Researcher: The target is a DUF5753 domain-containing protein from Actinosynnema sp. ALI-1.44, possibly just one domain of it, and the binder is a nanobody.

Target sequence: MVLRKRNPLHIHTLIDEAALRRIIGTRAVMVDQLDHLVEMAKMANVTIQVLPLDLCTPGPYSGTMILLSYPESDEPDSAYVESMAGGETIGDDAVVATLSNVWEDIAAAAPSPQKSIKAIKAIRGEHAGR

Starting nanobody: QVQLVESGGGSVQAGGSLRLSCAASGSTDNILVSGWFRQAPGKEREGVAALLWKGGDTYYADSVKGRFTVSLDNAKNTVYLQMNSLKPEDTALYYCAAKNILGGKYLRPEDFKYWGQGTQVTVSA

This is the structural model for those sequences.
């Protein structure tokens, strides 16, 4: 089915390595969350990159940042920023444009999506073995 | 850093075919979207075709649907534009572009980070 193969929403997620290592709840919960990330990354419209602990970034980005886009419509991008205090959706076009420029520099410097999934699986294994 | 080099441009009679190539080098593992754009004299640069490196989804301007095909040879880091049934209005300088994010629109030139120098396509009536 064409509709099931195509998703008009595209998701590009940058995840700080620290967020994958910090235990929220139990190690079993972390294993489940990392497994869900790996499953999401199999979707054609989802791209996940991990920011290694030693990656220099231009700003105070921590936790998870998500860029939401609609490439086949006029709908503008939005960004979701997650922090220790909770999440915030940003829809202001000027702010999203500024974030997208910084985002692209970070995404270009981070490990590839394929290397990022390998890193998630490795960290998942560390949680599972403890 | 990504470098893009186009080739395959030239002159052809209306109804003919050409295949453009865009060889990518540098940090190519982080390319998420490639696009083909064109600019005719006195006109603004416009999107022609785009391709997601993951999954291979493609996007086309209405003016080229059914005539042009974009494709990727991942092993060679090369994106192709097969142009069939060419018309004089397809005459333009054709550019390859790429970007590292899924955000933005895939046929909008302003949303692309890396650009080639362009290859001329001329279609005679």

Where is the site?

Modeller: It spans the target's strands around His10, His12 and Ser69, an acidic loop from Glu72 to Asp77, and a helix bearing Glu104. All structures and outcomes here are computed, with nothing measured. Numbering is sequential along each chain, not an antibody scheme. Substituted residues are the binder's; the partners they touch are the target's.

Researcher: Leu32 in CDR1 rests on Thr47, while Lys113 in CDR3 touches Glu104 and pairs with Asp105. What about Leu32 to Phe with Lys113 to Asp?

Modeller: Predicted affinity falls sharply, and no reliable complex emerges. Asp may repel the acidic helix, but Phe could also be responsible.

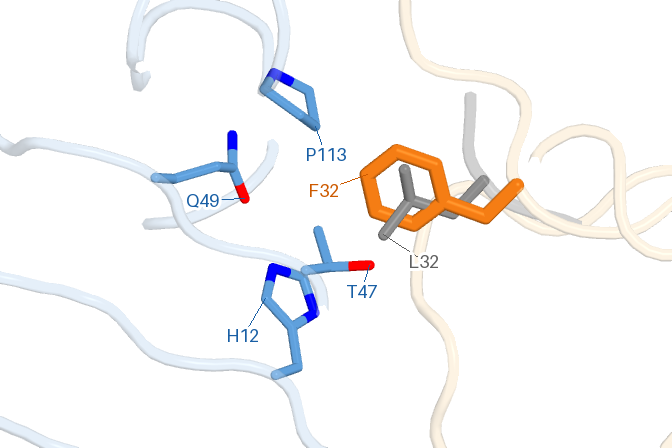
Leu32 to Phe, old side chain gray and new orange, with target His12, Thr47 and Gln49 in blue. In every panel, a dashed line is a polar contact in that particular model; a bond that most other predictions lack is treated as absent in the text.

Researcher: And Asn100 to Leu, in CDR3? Asn lies against Glu104 and Ala108, its backbone hydrogen-bonded to Glu104.

Modeller: This candidate outperforms the start in silico and becomes the working design. Leu keeps those contacts, and binder Lys113 gains hydrogen bonds to target Asn101. A nonpolar side chain probably suits the surface by Ala108.

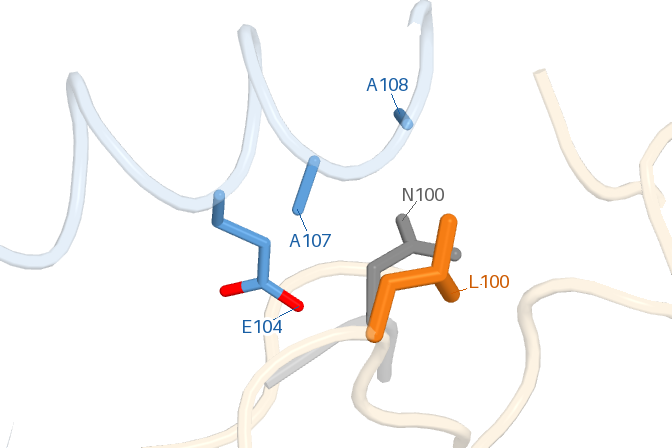
Asn100 to Leu, with target Glu104, Ala107 and Ala108.

Researcher: Neighbouring Ile101 touches His12, Leu67, Ser100, Trp103 and Glu104. How does Ile101 to Thr fare?

Modeller: It is expected to hurt. Thr hydrogen-bonds to Glu104 but loses Leu67 and Ser100, suggesting that polar bonds cannot replace nonpolar bulk here.

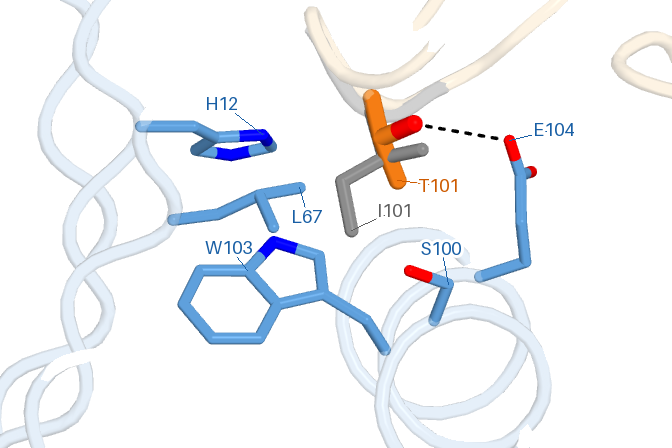
Ile101 to Thr, with target Leu67, Trp103 and Glu104.

Researcher: What about Lys99 to Arg, where CDR3 only grazes Glu104?

Modeller: It underperforms badly in silico. Arg also just grazes Glu104, while binder Leu102 loses its backbone bond to target His12. The local contacts don't explain so large a drop.

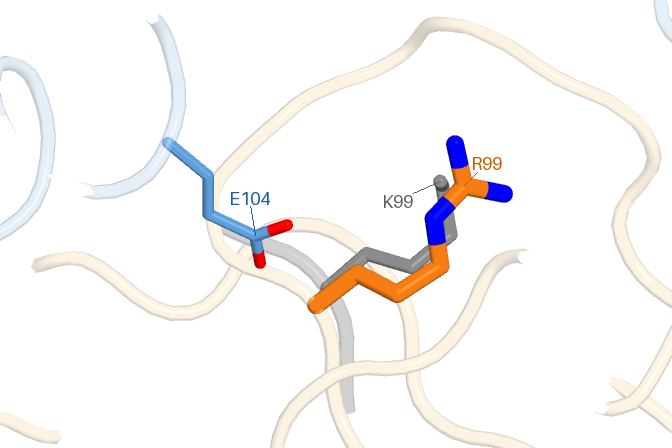
Lys99 to Arg, beside target Glu104.

Researcher: Tyr59 in CDR2 leans on Glu72, and Gly103 in CDR3 skims Leu67, Ser69 and Asp77. Tyr59 to Arg with Gly103 to Lys?

Modeller: Predicted affinity falls. Arg forms a salt bridge with Glu72 and Lys with Asp77, but binder Leu32 and Lys54 lose contacts, which may outweigh the new charge pairs.

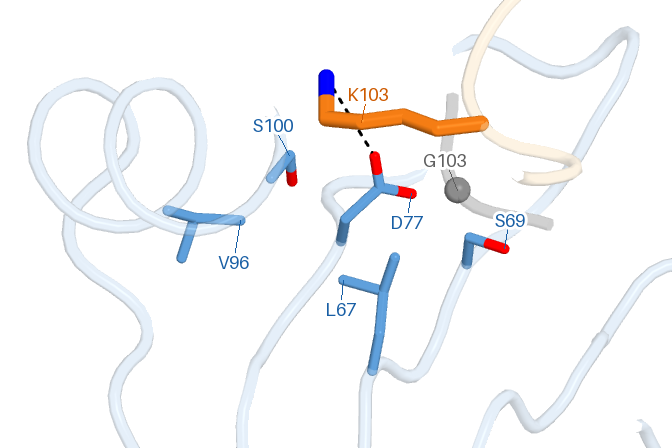
Gly103 to Lys, with target Asp77 and Ser100.

Researcher: Then Gly103 to Ile, at that lightly touching position, with Lys113 to Ser, where Lys meets Asn101, Glu104 and Asp105?

Modeller: That is expected to hurt greatly. Ile nestles against His12, Leu67 and their neighbours, and Ser hydrogen-bonds to Glu104. Losing the Asp105 salt bridge is one plausible cost, though neither substitution is isolated.

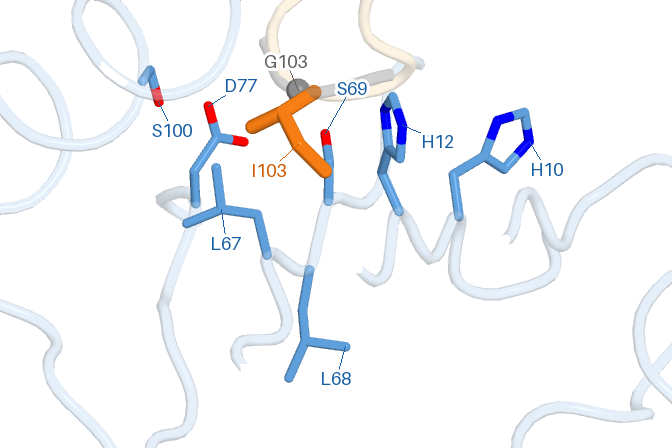
Gly103 to Ile, with target His12, Leu67, Ser69 and Asp77.

Researcher: Gly104 in CDR3 bonds to Asp77 through its backbone. What of Gly104 to Arg, plus Lys113 to Arg at that same helix contact?

Modeller: Predicted affinity rises, and both join the working design. Arg104 forms a salt bridge with Asp77 and touches Leu67 and Ala97, while Arg113 pairs with both Glu104 and Asp105. Arginine's broad charged tip probably suits these acidic patches.

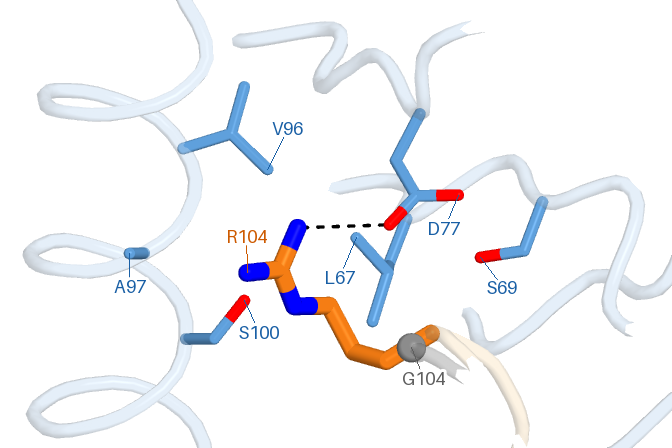
Gly104 to Arg, with target Leu67, Asp77 and Ala97.

Researcher: Asp29 in CDR1 brushes Ser112 and Pro113. How about Asp29 to Tyr with Arg104 to Lys, changing Asp77's partner?

Modeller: The candidate falls far behind in silico. Tyr hardly engages, and Lys bonds to the acidic loop's backbone without the Asp77 salt bridge. Binder Ile101 and Leu102 lose target His12, so CDR3 may have shifted.

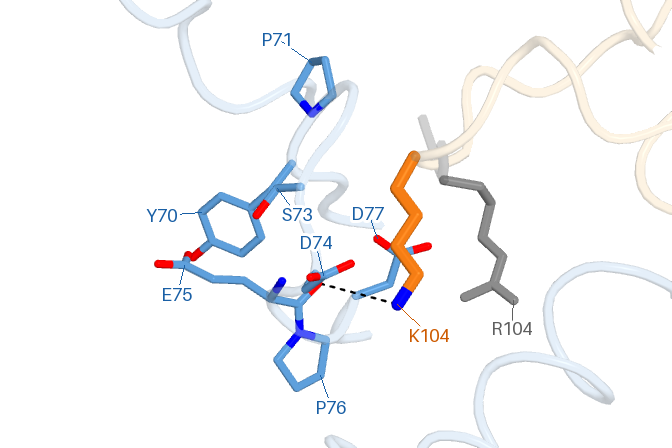
Arg104 to Lys, with target Glu75 and Asp77.

Researcher: And Leu32 to Ala with Arg104 to Gly, at the side chains meeting Thr47 and Asp77?

Modeller: Together they are expected to hurt. Ala makes no lasting contact, and Gly holds Asp77 only by its backbone. Both probably lack the reach of the residues they replace.

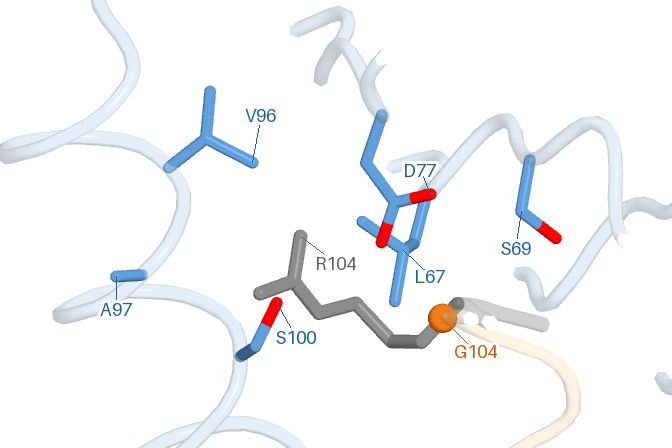
Arg104 to Gly, with target Leu67, Ser69 and Asp77.

Researcher: Gly55 in CDR2 grazes Ala44. Tyr106 in CDR3 hydrogen-bonds to His10 and lies against it and Pro71. What about Gly55 to Arg with Tyr106 to Arg?

Modeller: Predicted affinity drops steeply. Arg55 rests on Ala44, but Arg106 keeps only Pro71, and binder Leu102 loses packing. The missing aromatic contact with His10 may matter.

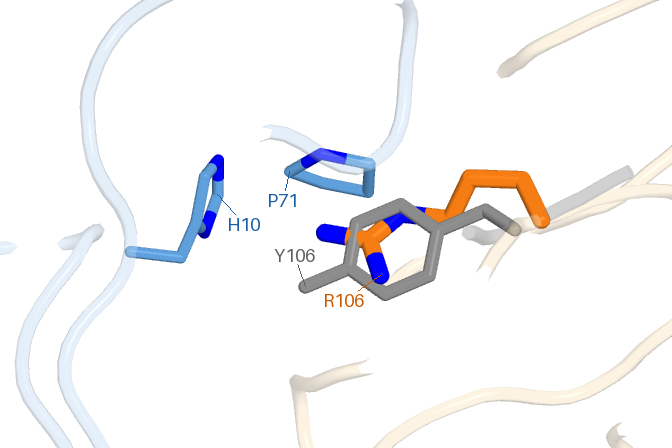
Tyr106 to Arg, with target His10 and Pro71.

Researcher: Asp57 in CDR2 scarcely reaches Ala44, and Ile101 now touches His12, Trp103 and Glu104. Asp57 to Tyr with Ile101 to Met?

Modeller: This pair is expected to help, and both are carried forward. Tyr57 covers Pro8, His10, Ala44 and Asn45, while Met keeps Trp103 and Glu104. Binder Leu52 and Tyr59 also gain contact with His10. The broader CDR2 footprint could explain the gain, though Met's share is unknown.

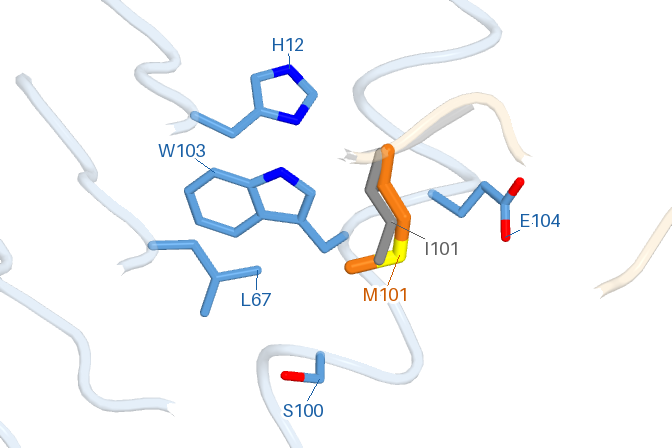
Ile101 to Met, with target His12, Trp103 and Glu104.

Researcher: What about Met101 to Tyr with Tyr106 to Val, changing the partners of Trp103 and His10?

Modeller: It underperforms severely in silico, with no dependable binding arrangement. Tyr might crowd the helix, or Val might be too short for His10.

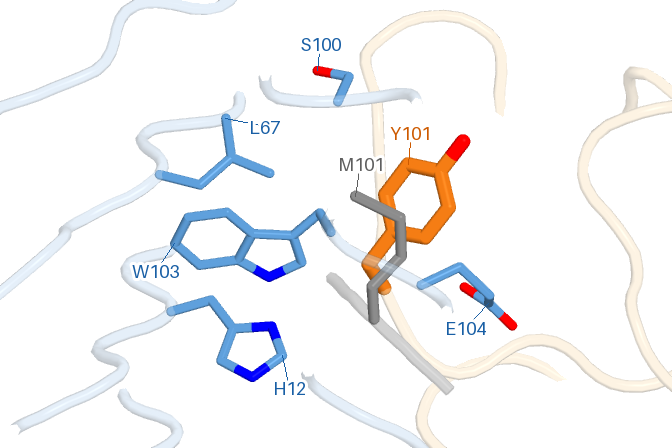
Met101 to Tyr, with target Trp103 and Glu104.

Researcher: Lys105 in CDR3 touches Pro71 and hydrogen-bonds to the backbone of Tyr70, Ser73 and Glu75. Arg113 pairs with Glu104 and Asp105. Lys105 to Val with Arg113 to Asn?

Modeller: Predicted affinity plunges, and the nanobody cannot be placed with confidence. Removing two positive charges facing an acidic surface is a likely cause.

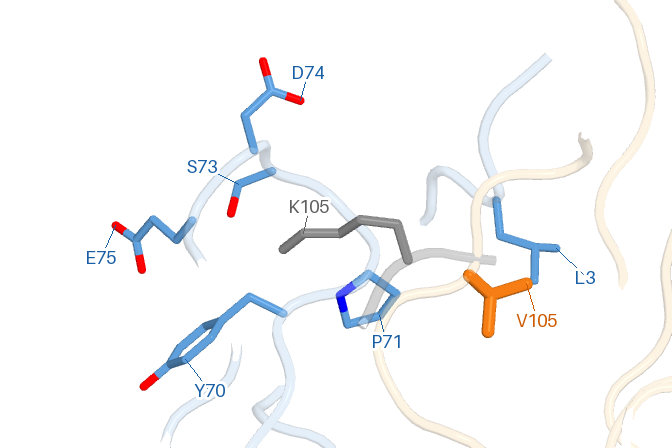
Lys105 to Val, with target Tyr70, Ser73 and Glu75.

Researcher: And Lys105 to Gln alone, at those same backbone contacts?

Modeller: That is expected to hurt. Gln only skims the loop, which suggests its backbone carbonyls favor lysine's long reach and charged amine.

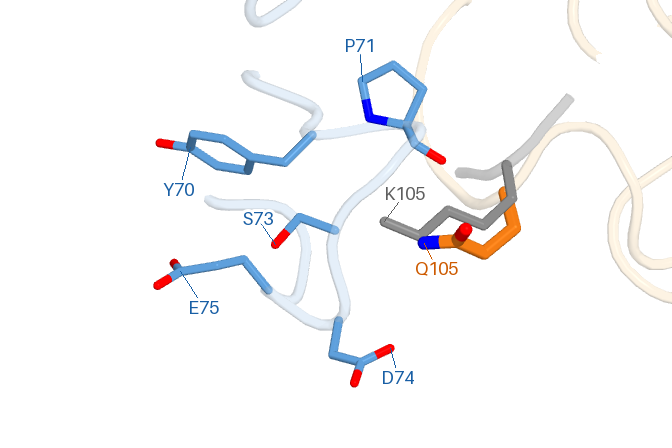
Lys105 to Gln, with target Tyr70, Pro71, Ser73 and Glu75.

Researcher: Leu52 in CDR2 sits against His10, and Lys99 still grazes Glu104. How does Leu52 to Met with Lys99 to Asn do?

Modeller: It does far worse in silico, yielding no trustworthy complex. Both candidates replacing Lys99 fare badly, so it may support CDR3's shape, although Met could contribute here.

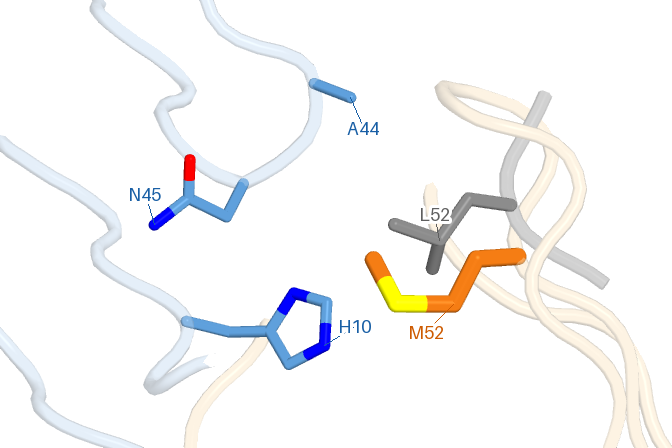
Leu52 to Met, with target His10, Ala44 and Asn45.

Researcher: In CDR3, Leu102 touches His12 and Thr47, with a backbone bond to His12, while Tyr114 brushes Glu104 and Ala108. Leu102 to Tyr with Tyr114 to Thr?

Modeller: Predicted affinity falls a long way. Tyr102 hydrogen-bonds to Thr47 but loses the backbone bond, and Thr114 has no stable partner. Binder Tyr57 and Tyr59 lose contacts too, perhaps displaced by the added bulk.

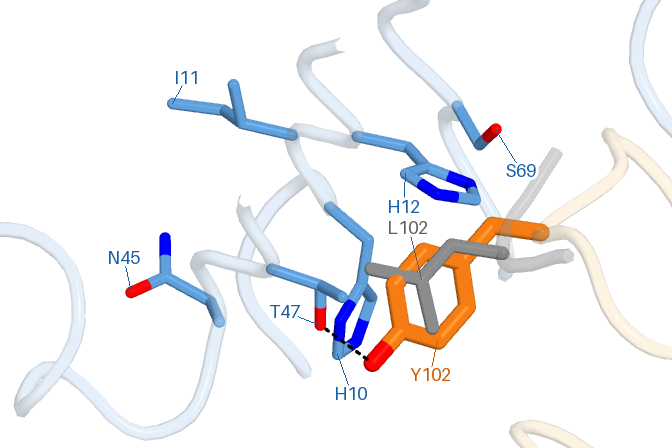
Leu102 to Tyr, with target His10, His12 and Thr47.

Researcher: What about Leu102 to Phe with Tyr106 to His, at the contacts with His12 and His10?

Modeller: The pair is expected to hurt considerably. Phe touches His10 and Thr47 but loses His12, and His106 keeps only Pro71. A ring at binder position 102 may again unseat the backbone.

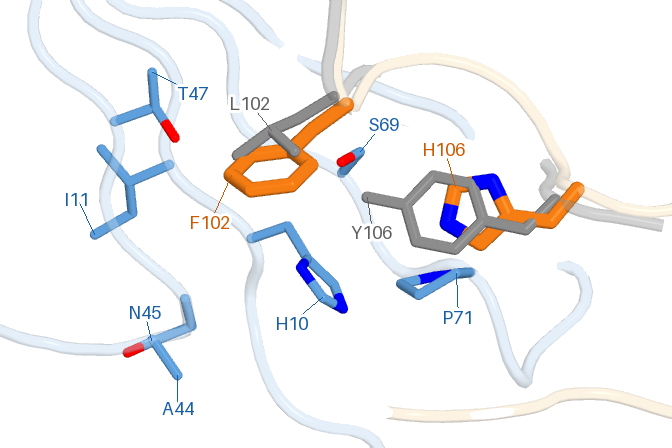
Leu102 to Phe and Tyr106 to His, with target His10, Thr47 and Pro71.

Researcher: Which design is best overall?

Modeller: The one carrying Asp57 to Tyr, Asn100 to Leu, Ile101 to Met, Gly104 to Arg and Lys113 to Arg. It far outperforms the start in silico, with a confidently predicted interface.

Final sequence: QVQLVESGGGSVQAGGSLRLSCAASGSTDNILVSGWFRQAPGKEREGVAALLWKGGYTYYADSVKGRFTVSLDNAKNTVYLQMNSLKPEDTALYYCAAKLMLGRKYLRPEDFRYWGQGTQVTVSA

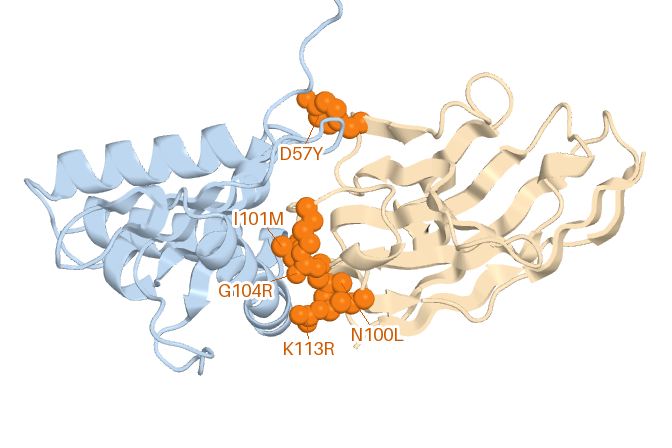
The whole final complex, target pale blue and binder pale orange, with side chains that differ from the start as orange spheres.

Researcher: So what does this target want from a binder?

Modeller: The predictions favor a nonpolar CDR3 centre, with Leu100 and Met101 against the target's helix and Leu102 on its His12. They also favor binder Tyr57, Tyr59 and Tyr106 around target His10, while binder Asn30 and Lys54 hydrogen-bond to the target's backbone.

Long positive side chains suit the acidic flanks: binder Lys105 for the loop backbone, Arg113 for target Glu104 and Asp105, and Arg104 near target Asp77, although that last pair retains only a backbone bond in the final complex.

The predictions disfavor Thr at binder position 101 and replacing Lys99 or Lys105. Less certainly, because those substitutions come in pairs, they disfavor rings at 102, losing Tyr106, and short or acidic residues at 113. New salt bridges or packing need not help when existing contacts are lost.